Nanobody design against Paenibacillus PqqD

Target, coenzyme PQQ synthesis protein D (PqqD) from Paenibacillus: MASYIHKEKFEVLELDGESVILNADAFMVTTLNEVGSFCWSLLHEPCTIRQMIQTVQTHYAVEDESIEQDIEQFVTHLMDCGLIRHAS

Starting nanobody, numbered sequentially rather than by an antibody scheme: QVQLQESGGGLVQAGGSLRLSCAKSGRTSGPLNMGWFRQAPGKEREFVAAISPNGFITNYADSVKGRFTILRDKGMNTAYLQMNSLEPEDTAVYYCAAGLILSPREEAWEFWGQGTQVTVSS

Predicted structure:
């Protein structure tokens, strides 16, 4: 039931529905594809993995069960990259 | 057990291009992230690029963004590193890595290839 929110300190560039996030502290550039960018936009406010899954399924009008695993991995990867934090 | 085999390294002139491939084989319990690290003579191994299994996320070291592109086939068993605008400073042994954690830190990666040499001459 943890909720997540992106950290506000990163420069983000959007182009053609994709996002580029500059993480100067880690000397990394992270690129998010269209679906990843959409999920990233939901993290402007506290968001749980369940809420994100439901929002993606509604937005893309899909019931593909693989999207749930993809979103769980996505959130985990953003945490590992230091781009998001627990919002509590 | 997962095995990784790099290929595509070689000698190239500055400004040139190379494409590295990494073939992953062996049984896994789930999809793995794939990445590339490199080690120049006398230096520590450093992160180059990584890609999540579904392609949602790609990460690059600052030094290679815009010149290198990491790609992954739909079967999730082969990753590629397209290297353009190569500079002599890109000379290194390039290692493929795979693991459950998508991180710039090498200790987070569980499986490693044996490396392929890339040499960029001026």
């Amino acid at each position: 039931m943890a909720s997540y929110i992106h950290k506000e300190k990163f420069e983000v560039l959007e182009l053609d529905g994709e996002s580029v996030i500059l993480n100067a502290d880690a000397f990394m550039v992270t690129t998010l594809n269209e679906v990843g960018s959409f999920c990233w936009s939901l993290l402007h406010e506290p968001c749980t993995i369940r809420q994100m899954i439901q929002t993606v399924q509604t937005h893309y009008a899909v019931e593909d069960e693989s999207i749930e695993q993809d979103i769980e991995q996505f959130v985990t990867h953003l945490m590992d990259c230091g781009l998001i934090r627990h919002a509590s | 057990q997962v095995q990784l085999q790099e290929s595509g390294g070689g000698l190239v002139q500055a400004g040139g291009s190379l494409r590295l491939s990494c073939a992953k084989s062996g049984r896994t319990s789930g999809p793995l992230n794939m990445g590339w690290f490199r080690q120049a003579p006398g230096k520590e191994r450093e992160f180059v690029a990584a890609i999540s299994p579904n392609g949602f996320i790609t990460n690059y070291a600052d030094s290679v963004k815009g010149r290198f592109t990491i790609l992954r086939d739909k079967g999730m068993n082969t990753a590629y590193l397209q290297m353009n605008s190569l500079e002599p400073e890109d000379t290194a042994v390039y290692y493929c890595a795979a693991g459950l954690i998508l991180s710039p830190r090498e200790e987070a990666w569980e499986f490693w290839g044996q490396g392929t040499q890339v040499t960029v001459s001026s």

All structures and changes in binding described here were predicted by computer, and none was measured experimentally.

1. Thr58His changed a CDR2 residue whose backbone hydrogen-bonded to that of target Thr31. The edit was computed to be strongly unfavorable, leaving the starting design as the current lead. No reliable binding pose emerged. Histidine can make the same backbone bond, so its ring may have fitted poorly beside the target strand.

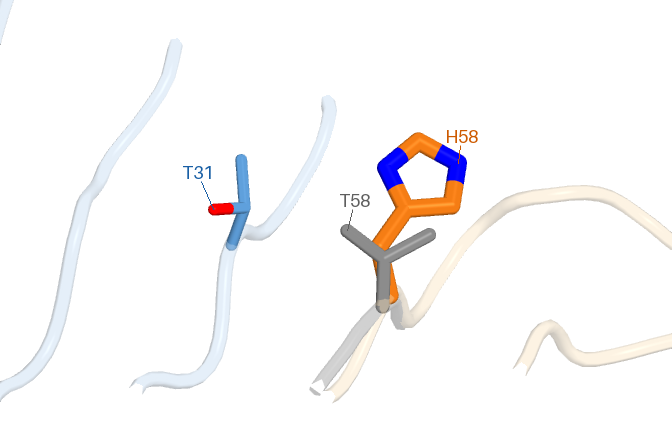
Thr58His beside target Thr31, with the old side chain in gray, the new one in orange and the target in blue. Throughout, dashed lines are the polar contacts of just the one model drawn; the text goes by what most predictions agree on, which may be fewer bonds.

2. Ser52Ala/Ile57Val altered CDR2, where Ser52 grazed target His77 and Ile57 packed against target Leu32, Phe74, His77 and Leu78. The pair was computed to be unfavorable and was dropped. The variant could not be placed with confidence. Valine may have underfilled this largely hydrophobic patch, although the lost serine hydroxyl could also have mattered.

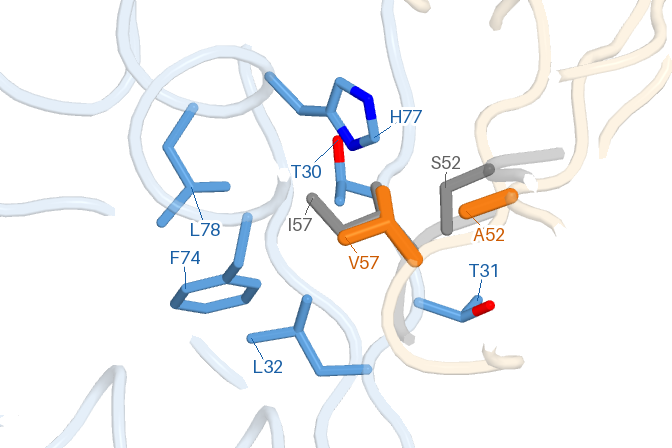
Ser52Ala/Ile57Val with target Leu32, Phe74, His77 and Leu78.

3. Ser52Gly/Ile57Leu revisited the serine near target His77 and the isoleucine on the hydrophobic patch. Computed to be highly unfavorable, it was not kept, and its pose was uncertain. Glycine could have loosened the loop, or leucine's different branching could have spoiled the fit; the round did not separate these effects.

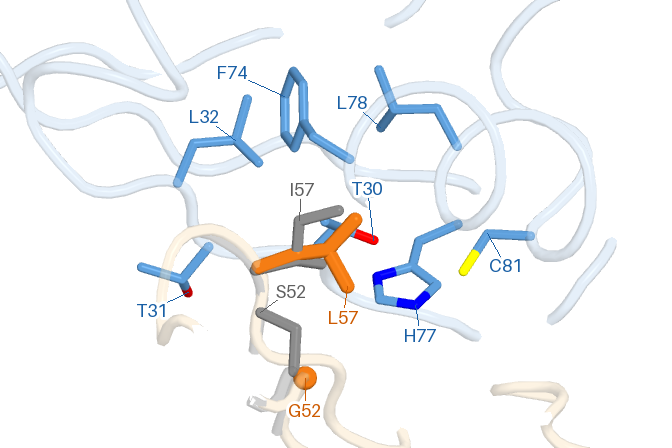
Ser52Gly/Ile57Leu with target Leu32, Phe74, His77, Leu78 and Cys81.

4. Leu102Arg replaced a CDR3 leucine resting on target His77 and Cys81. It was computed to be unfavorable by a wide margin, and leucine stayed. No dependable complex was predicted. A long, charged side chain was probably a poor substitute for nonpolar packing on this helix.

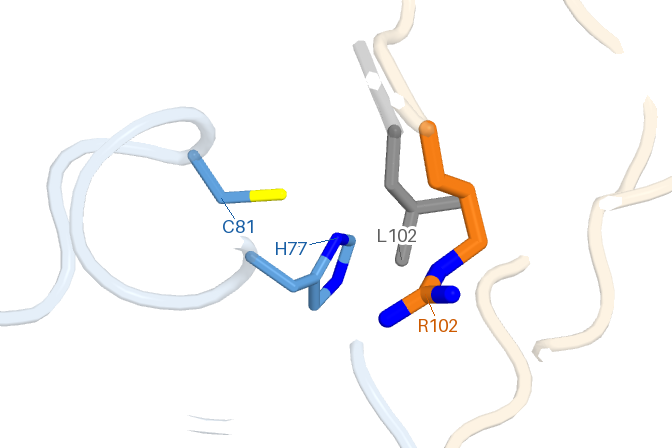
Leu102Arg with target His77 and Cys81.

5. Ser52Tyr put an aromatic ring where serine had lightly touched target His77. The current lead stood, as the edit was computed to be very unfavorable. With no trustworthy pose to inspect, one plausible reason was that tyrosine needed more room than the target helix allowed.

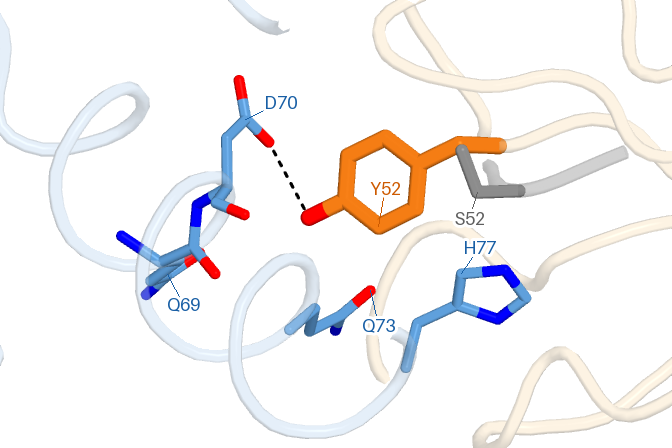
Ser52Tyr with target Gln69, Asp70, Gln73 and His77.

6. Asn54Phe/Arg105Gly changed a CDR2 asparagine that hydrogen-bonded to and packed against target Asp70, along with a CDR3 arginine that had no consistent target contact. Together they were computed to be strongly unfavorable and were discarded. The binding geometry was left unresolved. Phenylalanine may have deprived the carboxylate of a polar partner, but glycine might also have unsettled CDR3.

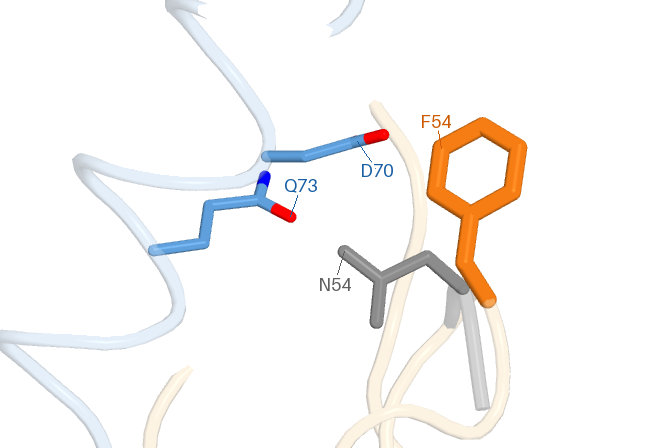
Asn54Phe, laid onto the earlier design's pose, with target Asp70 and Gln73.

7. Phe56Met exchanged a CDR2 residue that lay against target Val35, Asp70 and Phe74 and shared a backbone hydrogen bond with target Asn33. This edit was computed to be strongly favorable, and the variant became the current lead. Met56 kept the backbone bond and packed against target Asn33, Val35 and Phe74, but no longer Asp70. Its flexible chain probably settled between the target's loop and helices more easily than a rigid ring.

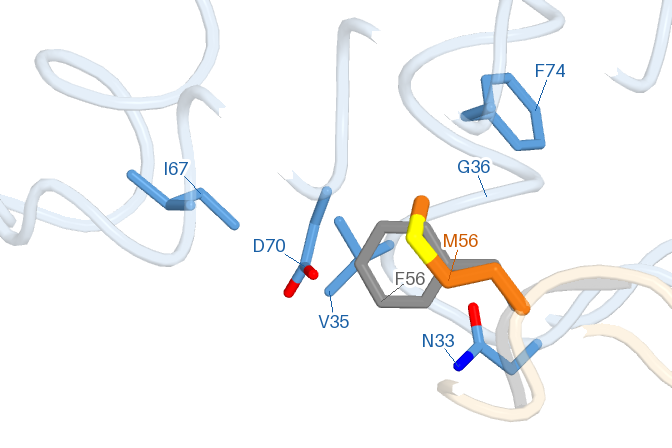
Phe56Met with target Asn33, Val35, Asp70 and Phe74.

8. Gly55Ser added a small side chain at a CDR2 position that only brushed target Asn33. The computed effect was about neutral, so the current lead kept glycine. Ser55 made the same marginal contact, apparently offering the target little that was new.

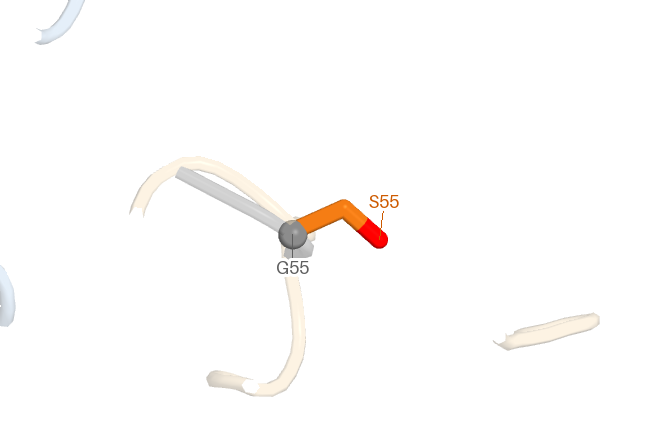
Gly55Ser, with no target residue close enough to be drawn.

9. Leu102Arg/Pro104Asp introduced charges in CDR3, where Leu102 met target His77 and Cys81 and Pro104 leaned on target Met28. The combination was computed to be highly unfavorable and was set aside. It gave no convincing pose. Leu102Arg alone had been costly in round 4, so the contribution of Pro104Asp remained unknown.

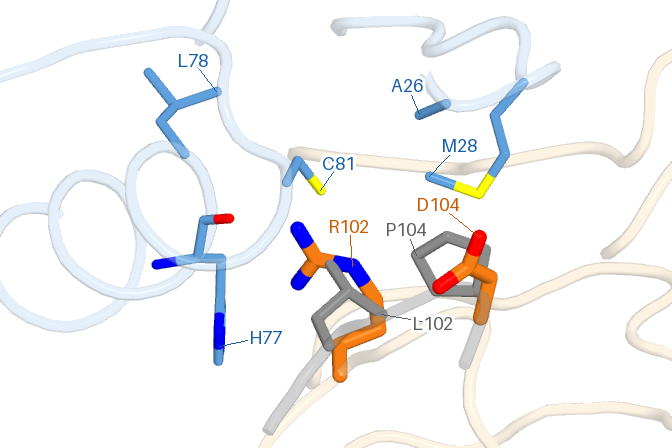
Leu102Arg/Pro104Asp with target Met28, His77 and Cys81.

10. Thr58Arg returned to the residue paired through its backbone with target Thr31. It was computed to be favorable and joined Met56 in the current lead. Arg58 preserved the pairing and added a further hydrogen bond to Thr31. A flexible side chain with a polar tip may have reached this partner in a way that threonine and histidine could not.

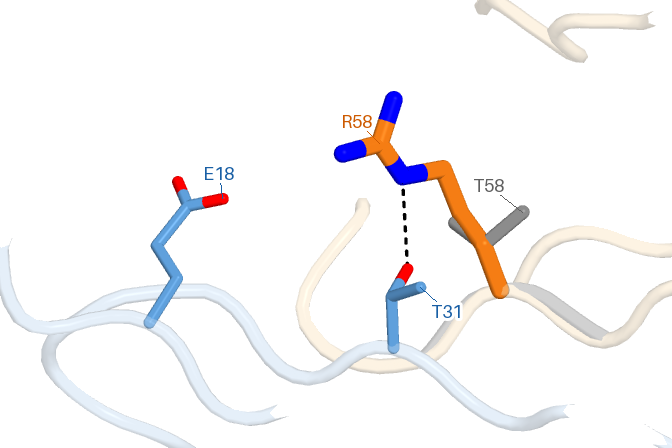
Thr58Arg with target Glu18 and Thr31.

11. Leu102Tyr enlarged the CDR3 side chain lying on target His77 and Cys81. Predicted binding was essentially unchanged, and the edit was not carried forward. Tyr102 retained those contacts and reached target Asp80, while binder Asn59 gained a hydrogen bond to target His77 and binder Tyr60 packed against target Thr31. In exchange, binder Asn33 lost its bond to His77, and binder Asn59 and Ile101 lost their packing on target Met28 and Asp80, respectively. The gains and losses seemed to cancel.

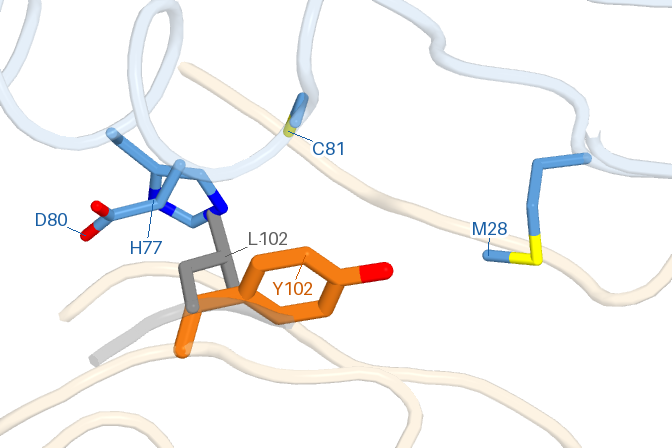
Leu102Tyr with target Met28, His77, Asp80 and Cys81.

12. Gly55Trp placed a bulky ring at the glycine that skimmed target Asn33. Glycine was retained, since the edit was computed to be very unfavorable. Trp55 still made only glancing contact, so the contacts did not explain the result. The loop may have accommodated glycine or serine but not such a large residue.

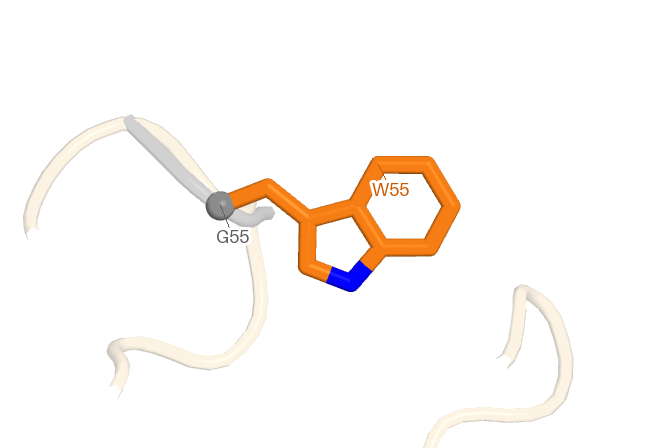
Gly55Trp, with no target residue near enough to be shown.

13. Arg58Leu replaced the arginine that held target Thr31 through both backbone pairing and an extra hydrogen bond. It was computed to be strongly unfavorable, and Arg58 remained. Leu58 kept only the backbone pairing. Taken with rounds 1 and 10, this suggested that both polarity and shape mattered beside the strand.

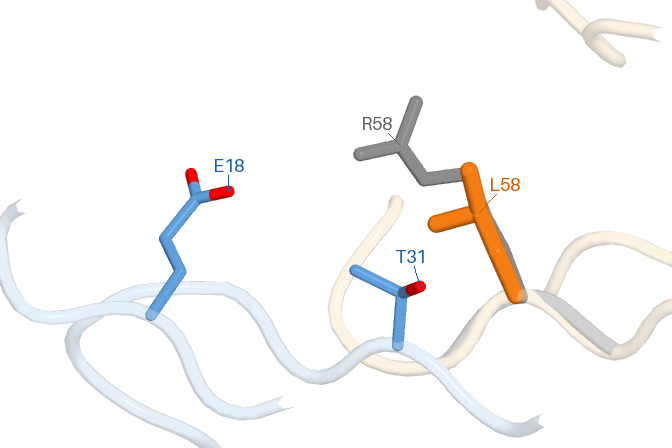
Arg58Leu with target Glu18 and Thr31.

14. Asn33His changed the binder's own Asn33, in CDR1, which hydrogen-bonded to target His77. The edit was dropped after being computed to be highly unfavorable. His33 found no lasting target contact, and binder Leu102 came away from target Cys81. The larger ring probably could not reproduce the amide's bonding geometry and may have disturbed CDR3.

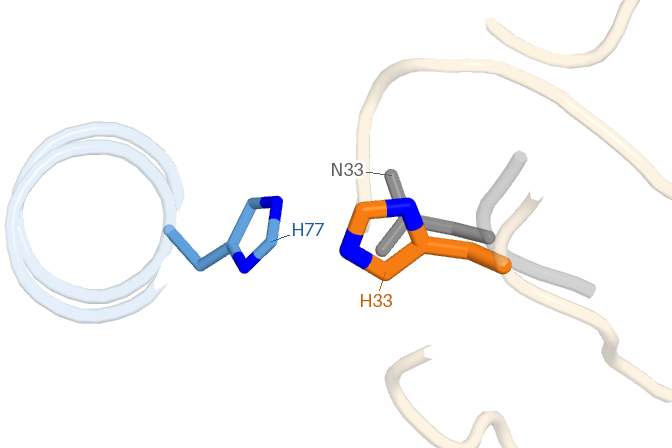
Binder Asn33His with target His77.

15. Ser52Thr/Asn54Lys altered the serine at the edge of target His77 and the asparagine hydrogen-bonded to target Asp70. The pair was computed to be favorable, and both edits entered the current lead. Thr52 packed against His77, while Lys54 lay along Asp70 and formed a salt bridge with it. The added methyl group may have filled a gap too small for tyrosine, and the positive charge likely suited the acid, but neither edit was tried alone.

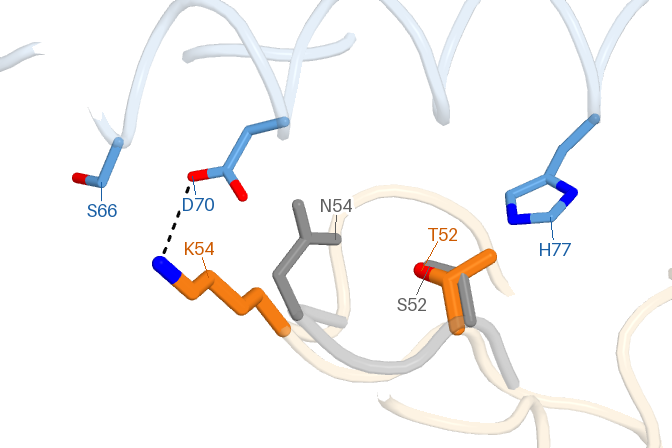
Ser52Thr/Asn54Lys with target Ser66, Asp70 and His77.

16. Pro31Thr/Leu102Arg changed a CDR1 proline with no persistent target contact and the leucine on target His77 and Cys81. These edits were computed to be strongly unfavorable and were not adopted. The new threonine also made no steady contact. Arg102 packed against His77 and hydrogen-bonded to it, including to its backbone, but lacked the Cys81 contact, and binder Ile101 left target Asp80. In line with round 4, the new bonds seemed not to repay the lost packing, though Pro31Thr could have contributed.

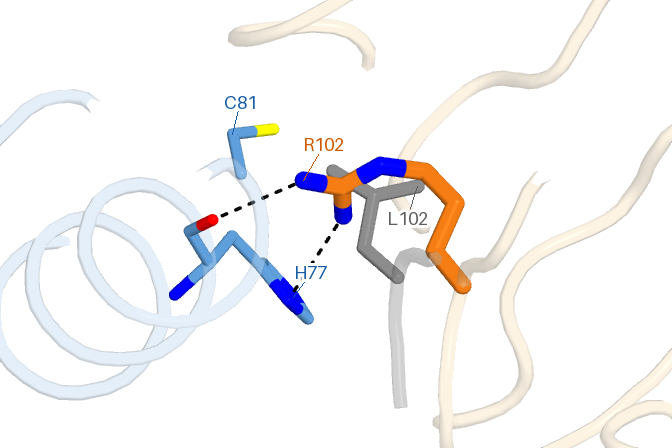
Leu102Arg beside target His77 and Cys81.

The best design overall came from round 15 and carried Ser52Thr/Asn54Lys/Phe56Met/Thr58Arg. Relative to the start, this set was computed to be strongly favorable, and the interface was predicted with confidence.

Final nanobody: QVQLQESGGGLVQAGGSLRLSCAKSGRTSGPLNMGWFRQAPGKEREFVAAITPKGMIRNYADSVKGRFTILRDKGMNTAYLQMNSLEPEDTAVYYCAAGLILSPREEAWEFWGQGTQVTVSS

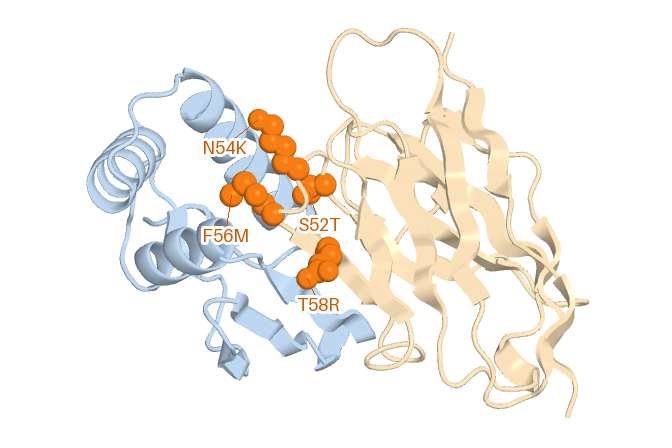
The whole final complex, with the target in pale blue, the binder in pale orange and the side chains that differ from the start as orange spheres.

The predictions favored a binder that paired with the target's strand while covering the neighboring helices. Binder Met56, Arg58, Tyr60 and Asp62 made backbone hydrogen bonds to target Asn33, Thr31, Val29 and Phe27, respectively. Side chains along this stretch mattered too. Flexible, hydrophobic methionine was preferred over phenylalanine at 56, and long, polar arginine did best at 58, although its extra hydrogen bond was absent from the final model. On the helical side, the favored arrangement had Ile57 on the patch around target Phe74, binder Asn33 bonded to target His77, and an uncharged packing residue, leucine or tyrosine, at 102. Small threonine at 52 and positive lysine at 54, facing target Asp70, were favored as a pair.

The predictions argued against large aromatics at binder positions 52 and 55, histidine at 33, histidine or leucine at 58, and arginine at 102. Replacing Ile57, or placing phenylalanine at 54 or aspartate at 104, also appeared in unfavorable variants, but only alongside other edits, so those cautions were less certain.